# Tuning an antibody Fv against Aeropyrum Cas2

The target, the CRISPR-associated endoribonuclease Cas2 from Aeropyrum: MALRVVVVYDISDDGVRLRVARTLESWGLYRIQRSAFVGRMQRARMRDLARLLEGMIDPGTDTVHIIPLPSHEWERTLVLGTPWGERRVASAALLQG

The starting Fv: VH: EVQLVESGGGLVQPGGSLRLSCSASGFPFSKYHMHWVRQVPGKGLVWISFTNADGDDKAYADSVRGRFIISRDNAKNTLYLEMNNLRGEDTAVYYCARFKRGFDDWGQGTLVTVSS VL: DIQLTQSPDSLAVSLGERATINCKSSQSLYESGADINYLNWYQQRPGQPPRLLIHWADTRASGVPDRFSGSGFGTDFTLTITSLQAEDVAIYYCQQSYGLPYTFGQGTKLEIK

A model of the two together, with the target as the first chain:
């Protein structure tokens, strides 16, 4: 069964942080905040992602949370302020690239 | 200083069981994925098993699946490998290893000999 | 499973000279999002556990001398040791961390000629 997976991270090294973000995008997740991504994913794929990210980060200084949610719980998310993807028209073009 | 110390190896008959321990110090053990890798004397390295930091995601090489159980106790900074129904081909030096972009720290190994 | 094949199985090189060890993977180890090749190199001296030399194909681990370098992309990788020293006598292994099960090459024995 596919889940909605939220990934949030705090990564010290700028190069590693960029690589993590690009990996999440390549796995079909989209950015919702500076260090937060969400997307649909099977539980087995979520475990594969976790193992891959382990190969990139320094566990002594970095933290990544991979949060599985039922889709109906994600749909009930409360968003305060301007959502990341609605801040400007150029944001929609970036999400496609 | 990172240290990993394996123990619990020894001589066992085919079909027997052993439990290996790996005592960790010098790093925040509970944050790291941990692995077991073995090496038949005079032969190459073979990956055996993995557990994530929380201990709830585990994986095994096909050759040991169903016979070996990896576990960890983060309060004691200790990694375990329970080995059941041992066979002659399980004779090897067993290493515990920390994974950080590669296996960046290894214990000294503990020898397991499976012989009649 | 991803198979790794090293070449040569053994080599003898004179002190101060250059040694080259190759590793070929049965499938690509490159992850385009991260721009990382998940190929690692290890040194194992007699009677000792392995020591990580290179991760991500080309990045030296902490404390590894500059004479060790890695290169390659996708399925083809190389470990180069320049200015060979006596302490470099060891067996060298490549290893992939692209996916479980992680696998090792069969090893390359390096000796002094």
């Amino acid at each position: 069964m596919a889940l909605r997976v939220v990934v949030v991270y705090d990564i010290s090294d700028d190069g590693v942080r960029l690589r993590v973000a690009r990996t999440l995008e390549s796995w079909g997740l989209y950015r919702i905040q500076r260090s937060a991504f969400v997307g649909r994913m099977q539980r087995a794929r979520m475990r594969d992602l976790a193992r891959l990210l382990e190969g990139m980060i320094d566990p002594g200084t970095d933290t990544v949370h991979i949060i599985p949610l039922p889709s109906h719980e994600w749909e009930r998310t409360l968003v305060l302020g301007t959502p990341w993807g609605e801040r400007r028209v150029a944001s929609a073009a970036l999400l496609q690239g | 200083e990172v240290q990993l110390v394996e123990s619990g190896g020894g001589l066992v008959q085919p079909g027997g069981s052993l439990r290996l321990s790996c005592s960790a110090s010098g790093f925040p053990f509970s944050k790291y994925h941990m692995h077991w890798v073995r090496q038949v004397p005079g032969k190459g390295l073979v990956w055996i098993s993995f557990t994530n930091a929380d201990g709830d995601d585990k994986a095994y090489a096909d050759s040991v699946r169903g016979r070996f159980i990896i576990s960890r106790d983060n309060a004691k900074n200790t990694l375990y490998l329970e080995m059941n129904n041992l066979r002659g081909e399980d004779t090897a030096v067993y290493y515990c290893a920390r994974f950080k972009r590669g296996f960046d720290d290894w214990g000294q190994g503990t020898l397991v000999t499976v012989s009649s | 499973d991803i198979q790794l094949t090293q070449s040569p199985d053994s080599l003898a090189v004179s002190l101060g000279e250059r040694a080259t060890i190759n590793c070929k993977s049965s499938q690509s180890l490159y992850e385009s999002g991260a721009d990382i090749n998940y190929l690692n190199w290890y040194q194992q001296r007699p009677g000792q556990p392995p020591r990580l030399l290179i991760h991500w194909a080309d990045t030296r681990a902490s404390g590894v001398p500059d004479r060790f370098s890695g290169s390659g992309f996708g399925t083809d990788f190389t470990l180069t040791i320049t200015s060979l020293q006596a302490e470099d006598v060891a067996i060298y292994y490549c290893q992939q961390s692209y996916g479980l099960p992680y696998t090792f090459g069969q090893g390359t024995k390096l000796e002094i000629k």

The site comprised two helical stretches of Cas2, Val16 to Trp27 and Arg47 to Met56, and the loop from Ile57 to Asp62. All structures and effects on binding were computational predictions, not measurements. Binder residues are labelled heavy or light, and unlabelled ones belong to the target. Numbering is sequential along each chain.

## The contacts around the helices and loop

The first variant combined heavy Lys100Arg with light Gly33Asp. The lysine had rested against Asp58, and the glycine had grazed Arg19, Arg22, Thr23 and Ser26. Under these replacements, predicted binding was worse than for the starting design. No reliable pose emerged to show why.

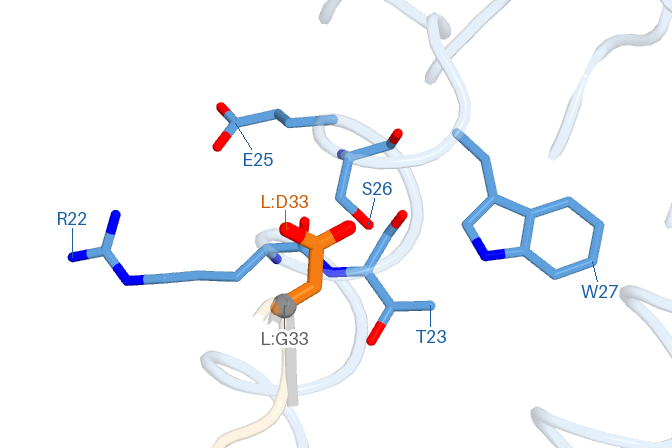
Light Gly33Asp overlaid on the earlier pose, with the old residue gray, the new one orange, and target residues including Arg22, Thr23 and Ser26 blue. In every panel, a dashed line is a polar contact in that particular model; the text goes by what most predictions agree on, which may be fewer bonds.

Next came heavy Phe99Ile, heavy Arg101Tyr and light Trp56Asp. The phenylalanine had brushed Gly55, and the arginine had hydrogen-bonded to the Met56 backbone. The tryptophan had covered Met56 while bonding to the Gly55 backbone. Relative to the running best, the trio was predicted to disfavor complex formation. The pose was uncertain, but aspartate seemed a poor neighbor for a nonpolar methionine.

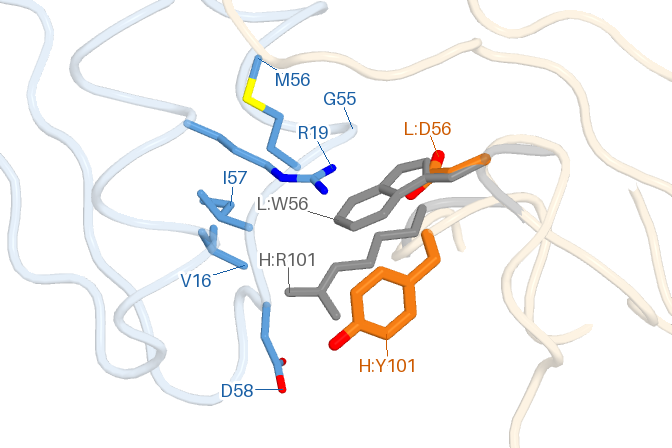
Heavy Arg101Tyr and light Trp56Asp overlaid on the earlier pose, near target Gly55 to Asp58.

Heavy Tyr32Thr came with heavy Ala59Asp. The tyrosine had lain on Pro59 and hydrogen-bonded to the Gly60 backbone, while the alanine had just reached Arg51. The predicted direction for binding was downward, with no dependable pose. Aromatic rings stack well on proline, and threonine may have been too short to substitute.

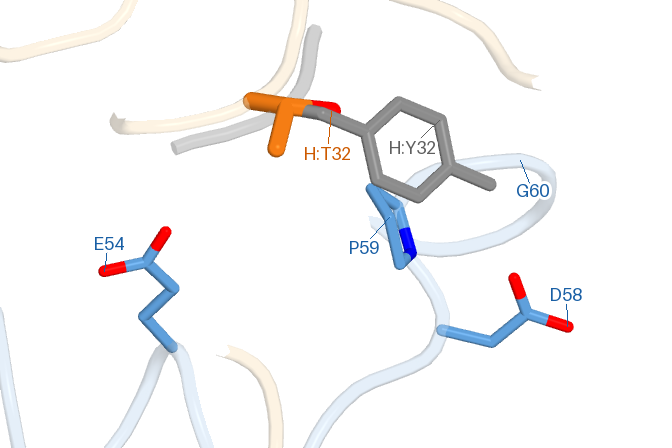
Heavy Tyr32Thr beside target Asp58, Pro59 and Gly60.

Light Ala34Gly and light Tyr38Pro both altered CDR-L1. The alanine had touched Met56 and bonded through its backbone to Arg19 and Thr23, and the tyrosine had covered Leu52 and Gly55. In a word, the prediction was worse. The Fv could not be placed reliably, perhaps because glycine and proline both change a loop's preferred shape.

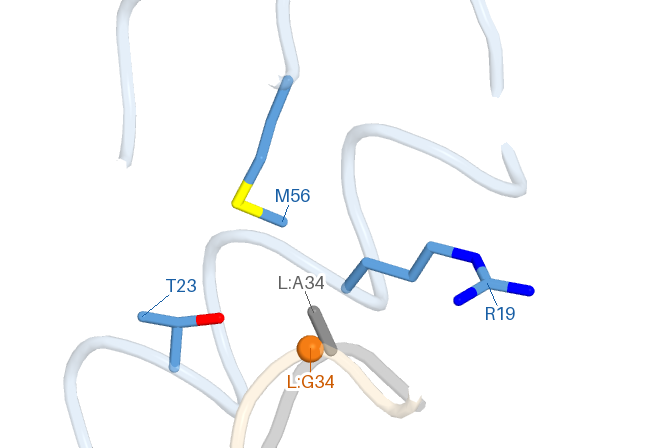
Light Ala34Gly with target Arg19, Thr23 and Met56.

Light Gly33Val enlarged the glycine skimming the first helix, and light Leu100Met replaced a leucine lying along Arg51. With this pair, modelled binding was worse, and no convincing pose formed. A branched valine may have crowded the helix.

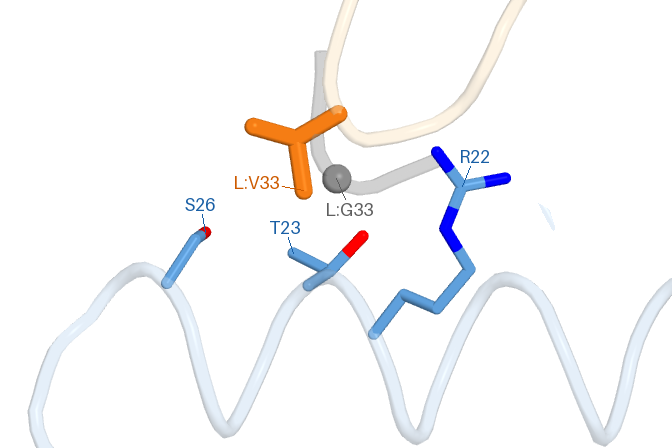
Light Gly33Val facing target Arg22, Thr23 and Ser26.

Heavy Asp57Glu lengthened the salt-bridge partner of Arg51, while heavy Phe99Pro removed the ring near Gly55. Compared with the running best, the variant was expected to disfavor the complex. Without a trustworthy pose, a misaligned charge and a distorted CDR-H3 were both plausible causes.

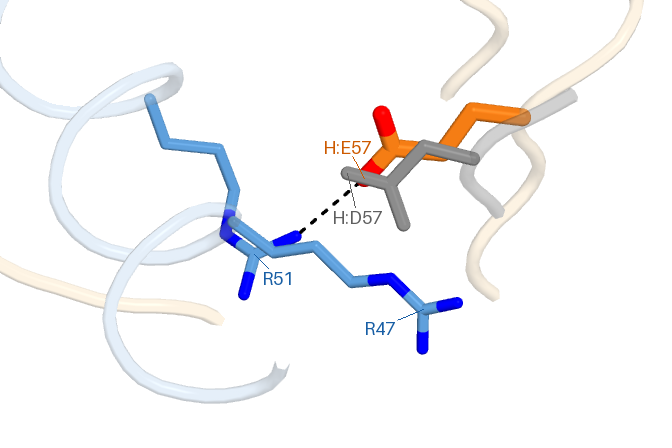
Heavy Asp57Glu near target Arg47 and Arg51.

Heavy Tyr32Met and light Gly33Asn changed the ring on Pro59 and the glycine by the first helix. Predicted binding moved downward, and the pose was unresolved. Methionine could not have supplied the tyrosine's hydroxyl bond to Gly60, which may have contributed.

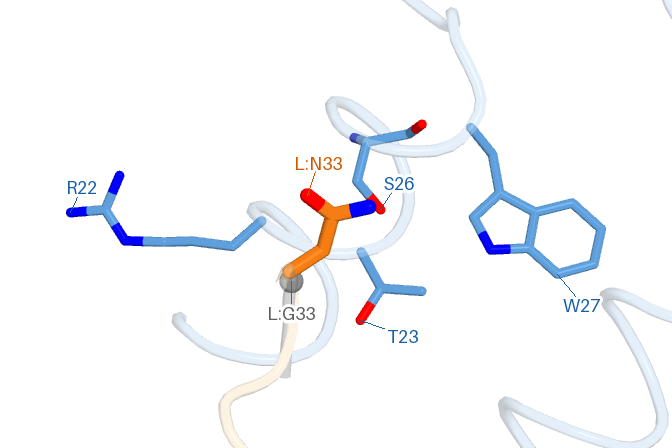
Light Gly33Asn overlaid on the earlier pose, near target Arg22, Thr23, Ser26 and Trp27.

Heavy Tyr32Pro replaced the same ring, and heavy Asp57Asn neutralized the partner of Arg51. My one-word summary of the prediction was worse. No firm pose appeared, possibly because a ring contact and a salt bridge were given up together. The starting design was still the running best.

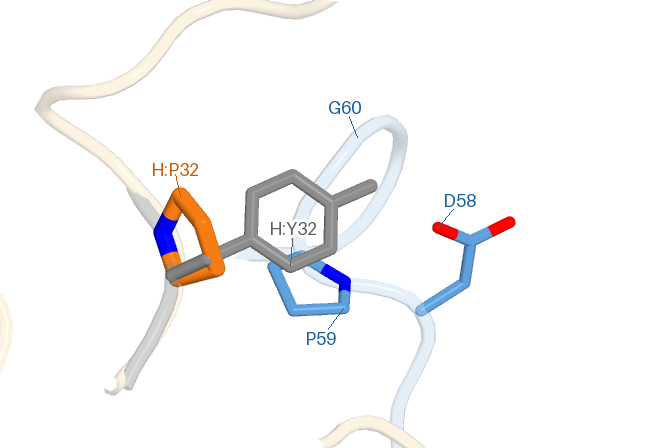
Heavy Tyr32Pro overlaid on the earlier pose, beside target Asp58, Pro59 and Gly60.

## The light-chain loops and CDR-H3

Heavy Gly102Ser, light Ile36Leu and light Leu100Tyr came together. The glycine had made no lasting target contact, the isoleucine had leaned on Arg19, and the leucine on Arg51. Under these replacements, predicted binding was better, and all three were carried forward.

Light Leu36 stayed on Arg19, and heavy Ser102 still had no stable partner. Light Tyr100 kept the Arg51 contact and added a hydrogen bond to Glu54. Elsewhere, heavy Tyr32 bonded to Asp58, heavy Phe99 settled on Glu54, and heavy Lys31 left Pro59. Tyrosine plausibly helped by offering a ring to the arginine and a hydroxyl to the acid, though its share was not isolated.

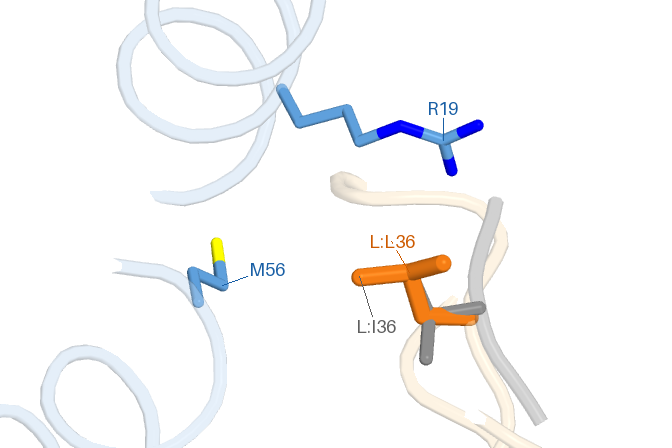
Light Ile36Leu beside target Arg19 and Met56.

Heavy Phe99Gly removed the ring now on Glu54. With it came light Gly33Asp, by the first helix, and light Ser97Lys, where the serine had grazed Arg51. Relative to the new running best, the set was predicted to disfavor complex formation strongly. No credible pose remained, but a cavity or repulsion between the lysine and Arg51 could have been responsible.

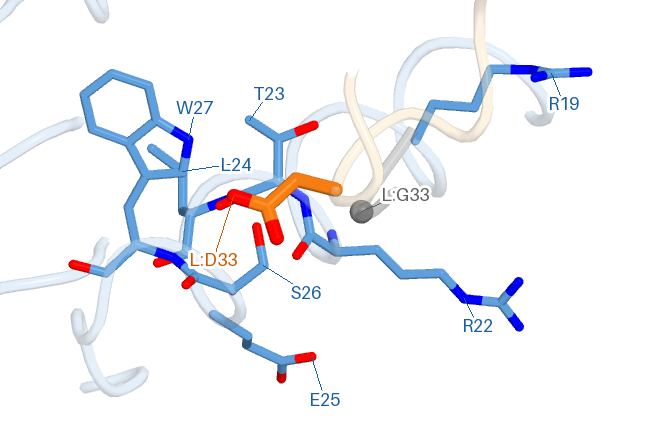
Light Gly33Asp overlaid on the earlier pose, along target Arg19 and Arg22 to Trp27.

Heavy Arg101Leu was tried alone. The arginine had stretched over Gly55, Met56 and Ile57 and hydrogen-bonded to the Met56 backbone. The direction for computed binding was steeply downward, with no secure pose. Leucine probably lacked the reach and the hydrogen-bond donor that this exposed backbone favored.

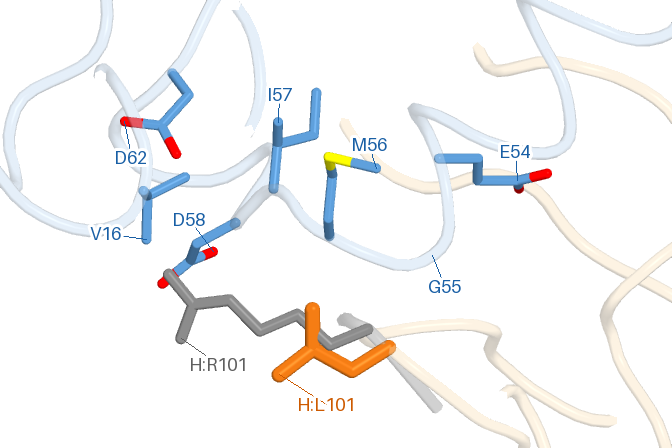
Heavy Arg101Leu near target Glu54 to Asp58 and Asp62.

Heavy Arg101Met replaced that same arginine, while light Ser97Glu put an acid at the fringe of Arg51. Put briefly, the prediction was far worse, and the pose was again indeterminate. Methionine is long and flexible, so the missing polar, charged tip was a likely factor, although the glutamate could also have hurt.

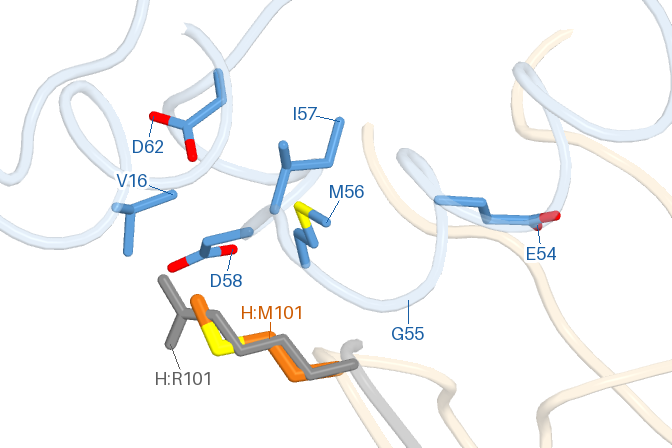
Heavy Arg101Met near target Gly55, Met56, Ile57 and Asp58.

## CDR-H1 and CDR-L1

Heavy Tyr32His and heavy Phe99Leu shrank two aromatics. The tyrosine had engaged Asp58, Pro59 and Gly60, and the phenylalanine Glu54. Under this pair, modelled binding was worse. The histidine kept only Pro59, the leucine held no steady contact, and heavy Lys100 and heavy Arg101 slipped off Asp58 and Ile57 respectively. A new backbone bond from heavy Lys58 to Arg51 apparently could not offset the looser fit along the loop.

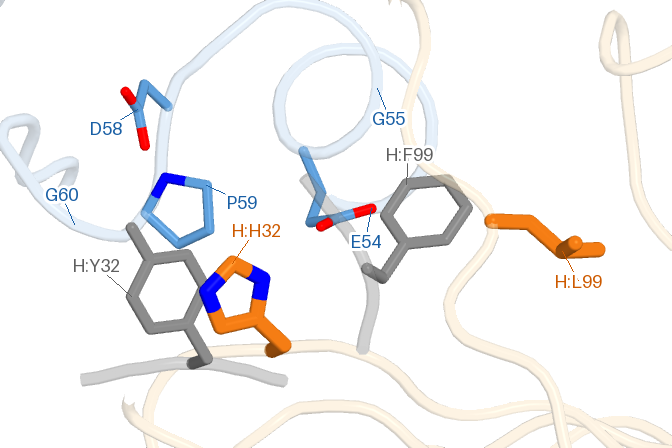
Heavy Tyr32His and heavy Phe99Leu with target Glu54, Gly55 and Asp58 to Gly60.

Light Glu31Leu and light Gly33Leu followed. The glutamate had hydrogen-bonded to Thr23 and Ser26, which the glycine had only brushed. Against the running best, they were predicted to disfavor the complex heavily. There was no reliable pose, but bulky nonpolar groups seemed ill suited to these hydroxyls.

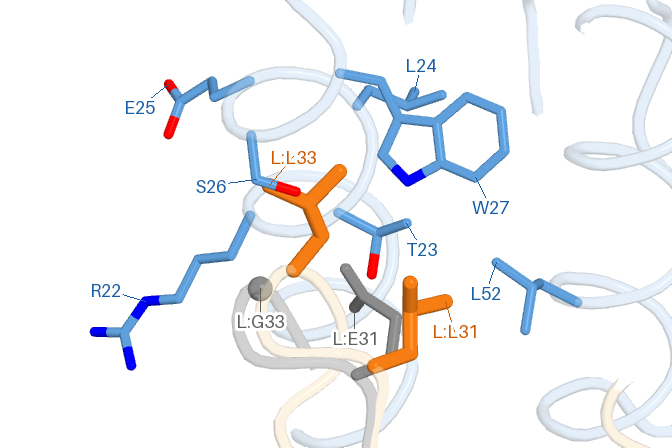
Light Glu31Leu and light Gly33Leu overlaid on the earlier pose, near target Thr23, Ser26 and Trp27.

Heavy Lys31Val was paired with heavy His33Ala. The lysine had touched Gly60, and the histidine had pressed against Glu54 and hydrogen-bonded to it. Predicted binding moved sharply upward, and both joined the running best.

The valine sat on Pro59, a good nonpolar match, while the alanine hardly reached Glu54. Heavy Asp57 gained contact with Arg47, heavy Phe99 with Gly55, and the heavy Lys58 backbone bonded to Arg51. Hydrogen bonds from heavy Tyr32 to Asp58 and light Glu31 to Thr23 disappeared. The smaller side chains may have let the heavy chain seat better, outweighing the lost bonds.

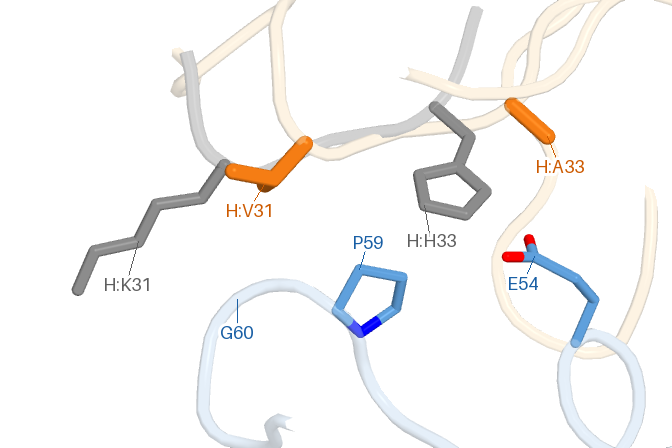
Heavy Lys31Val and heavy His33Ala beside target Glu54, Pro59 and Gly60.

## The patch around Gly55 and Met56

Heavy Phe99Lys replaced the ring on Glu54 and Gly55, and light Leu36Tyr the leucine on Arg19. In short, the prediction was much worse. The tyrosine touched both Arg19 and Met56, but the lysine only skimmed Gly55 and formed no salt bridge with Glu54. Neighboring heavy-chain contacts to Arg51, Ile57 and Asp58 were also lost, suggesting that the ring's packing mattered more than a complementary charge.

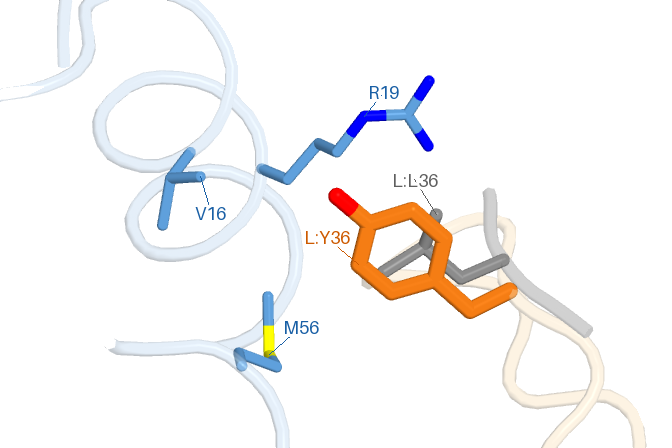
Light Leu36Tyr with target Val16, Arg19 and Met56.

Heavy Arg101Tyr returned, now with light Tyr38Phe. The arginine had spanned Gly55 to Asp58, bonding to the Met56 backbone, and light Tyr38 had covered Leu52, Gly55 and Met56. Under these replacements, expected binding was better, making this the running best.

Heavy Tyr101 lay along Met56 to Asp58 without the backbone bond, and light Phe38 kept Leu52 and Met56. Light Glu31 gained a bond to Trp27, while light-chain bonds to Arg19 and Gly55 were lost. Dropping a hydroxyl beside leucine and methionine may have helped, but the contacts did not clearly explain the gain.

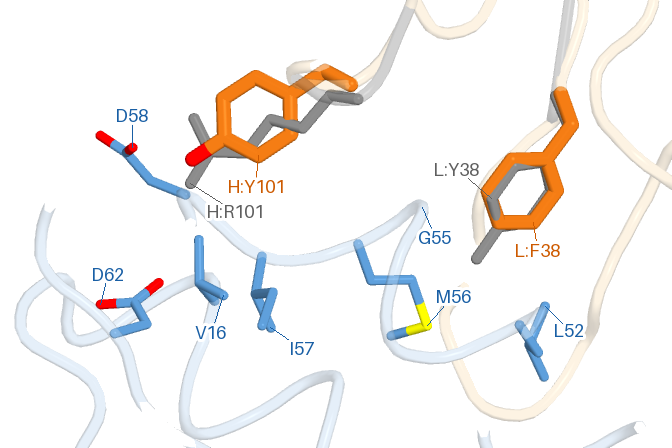
Heavy Arg101Tyr and light Tyr38Phe near target Leu52 and Gly55 to Asp58.

Heavy Tyr101Arg then reverted just the tyrosine on Met56, Ile57 and Asp58. Relative to the running best, it was predicted to favor complex formation, and it was kept. Arginine recovered Gly55 and the Met56 backbone bond, and the backbones of light Ala34 and light Asp35 bonded to Arg19 again. Tyrosine was thus tolerated here but second to arginine, which pointed to light Tyr38Phe as the source of the preceding gain.

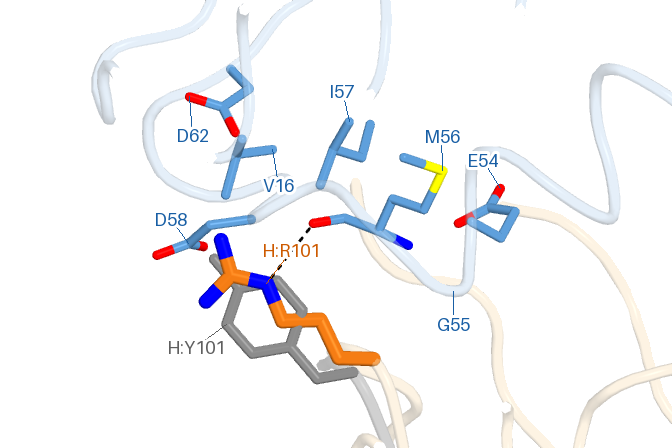
Heavy Tyr101Arg beside target Glu54 to Asp58 and Asp62.

## The whole interface

That last variant was the best overall, with far better predicted binding than the start and a confidently modelled interface. It carried heavy Lys31Val, His33Ala and Gly102Ser, and light Ile36Leu, Tyr38Phe and Leu100Tyr.

The final Fv: VH: EVQLVESGGGLVQPGGSLRLSCSASGFPFSVYAMHWVRQVPGKGLVWISFTNADGDDKAYADSVRGRFIISRDNAKNTLYLEMNNLRGEDTAVYYCARFKRSFDDWGQGTLVTVSS VL: DIQLTQSPDSLAVSLGERATINCKSSQSLYESGADLNFLNWYQQRPGQPPRLLIHWADTRASGVPDRFSGSGFGTDFTLTITSLQAEDVAIYYCQQSYGYPYTFGQGTKLEIK

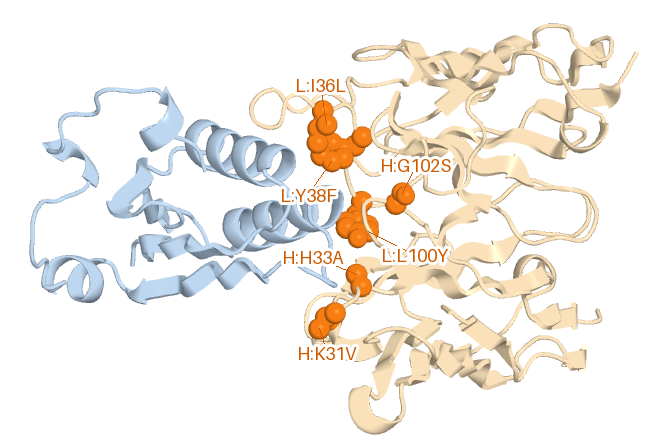
The final complex, with the target pale blue, the binder pale orange and side chains differing from the start as orange spheres.

The predictions favored a nonpolar cover over Leu52, Gly55 and Met56, supplied by light Leu36, light Phe38, light Trp56 and heavy Phe99. Beside it they favored heavy Arg101, long and able to hydrogen-bond to the Met56 backbone, a preference supported by single replacements. Along the target loop, heavy Val31 and heavy Tyr32 rested on Pro59, with a small residue at heavy 33 and a salt bridge from heavy Lys100 to Asp58. Arg51 was best served by an acid at heavy 57 and a ring at light 100. The first helix took hydrogen bonds from light Glu31 and the CDR-L1 backbone.

The predictions disfavored aliphatic side chains at heavy 101. They also went against every variant that enlarged light Gly33 or replaced heavy Tyr32, heavy Asp57 or heavy Phe99. Those replacements always came with others, so they were grounds for caution rather than individually proven faults.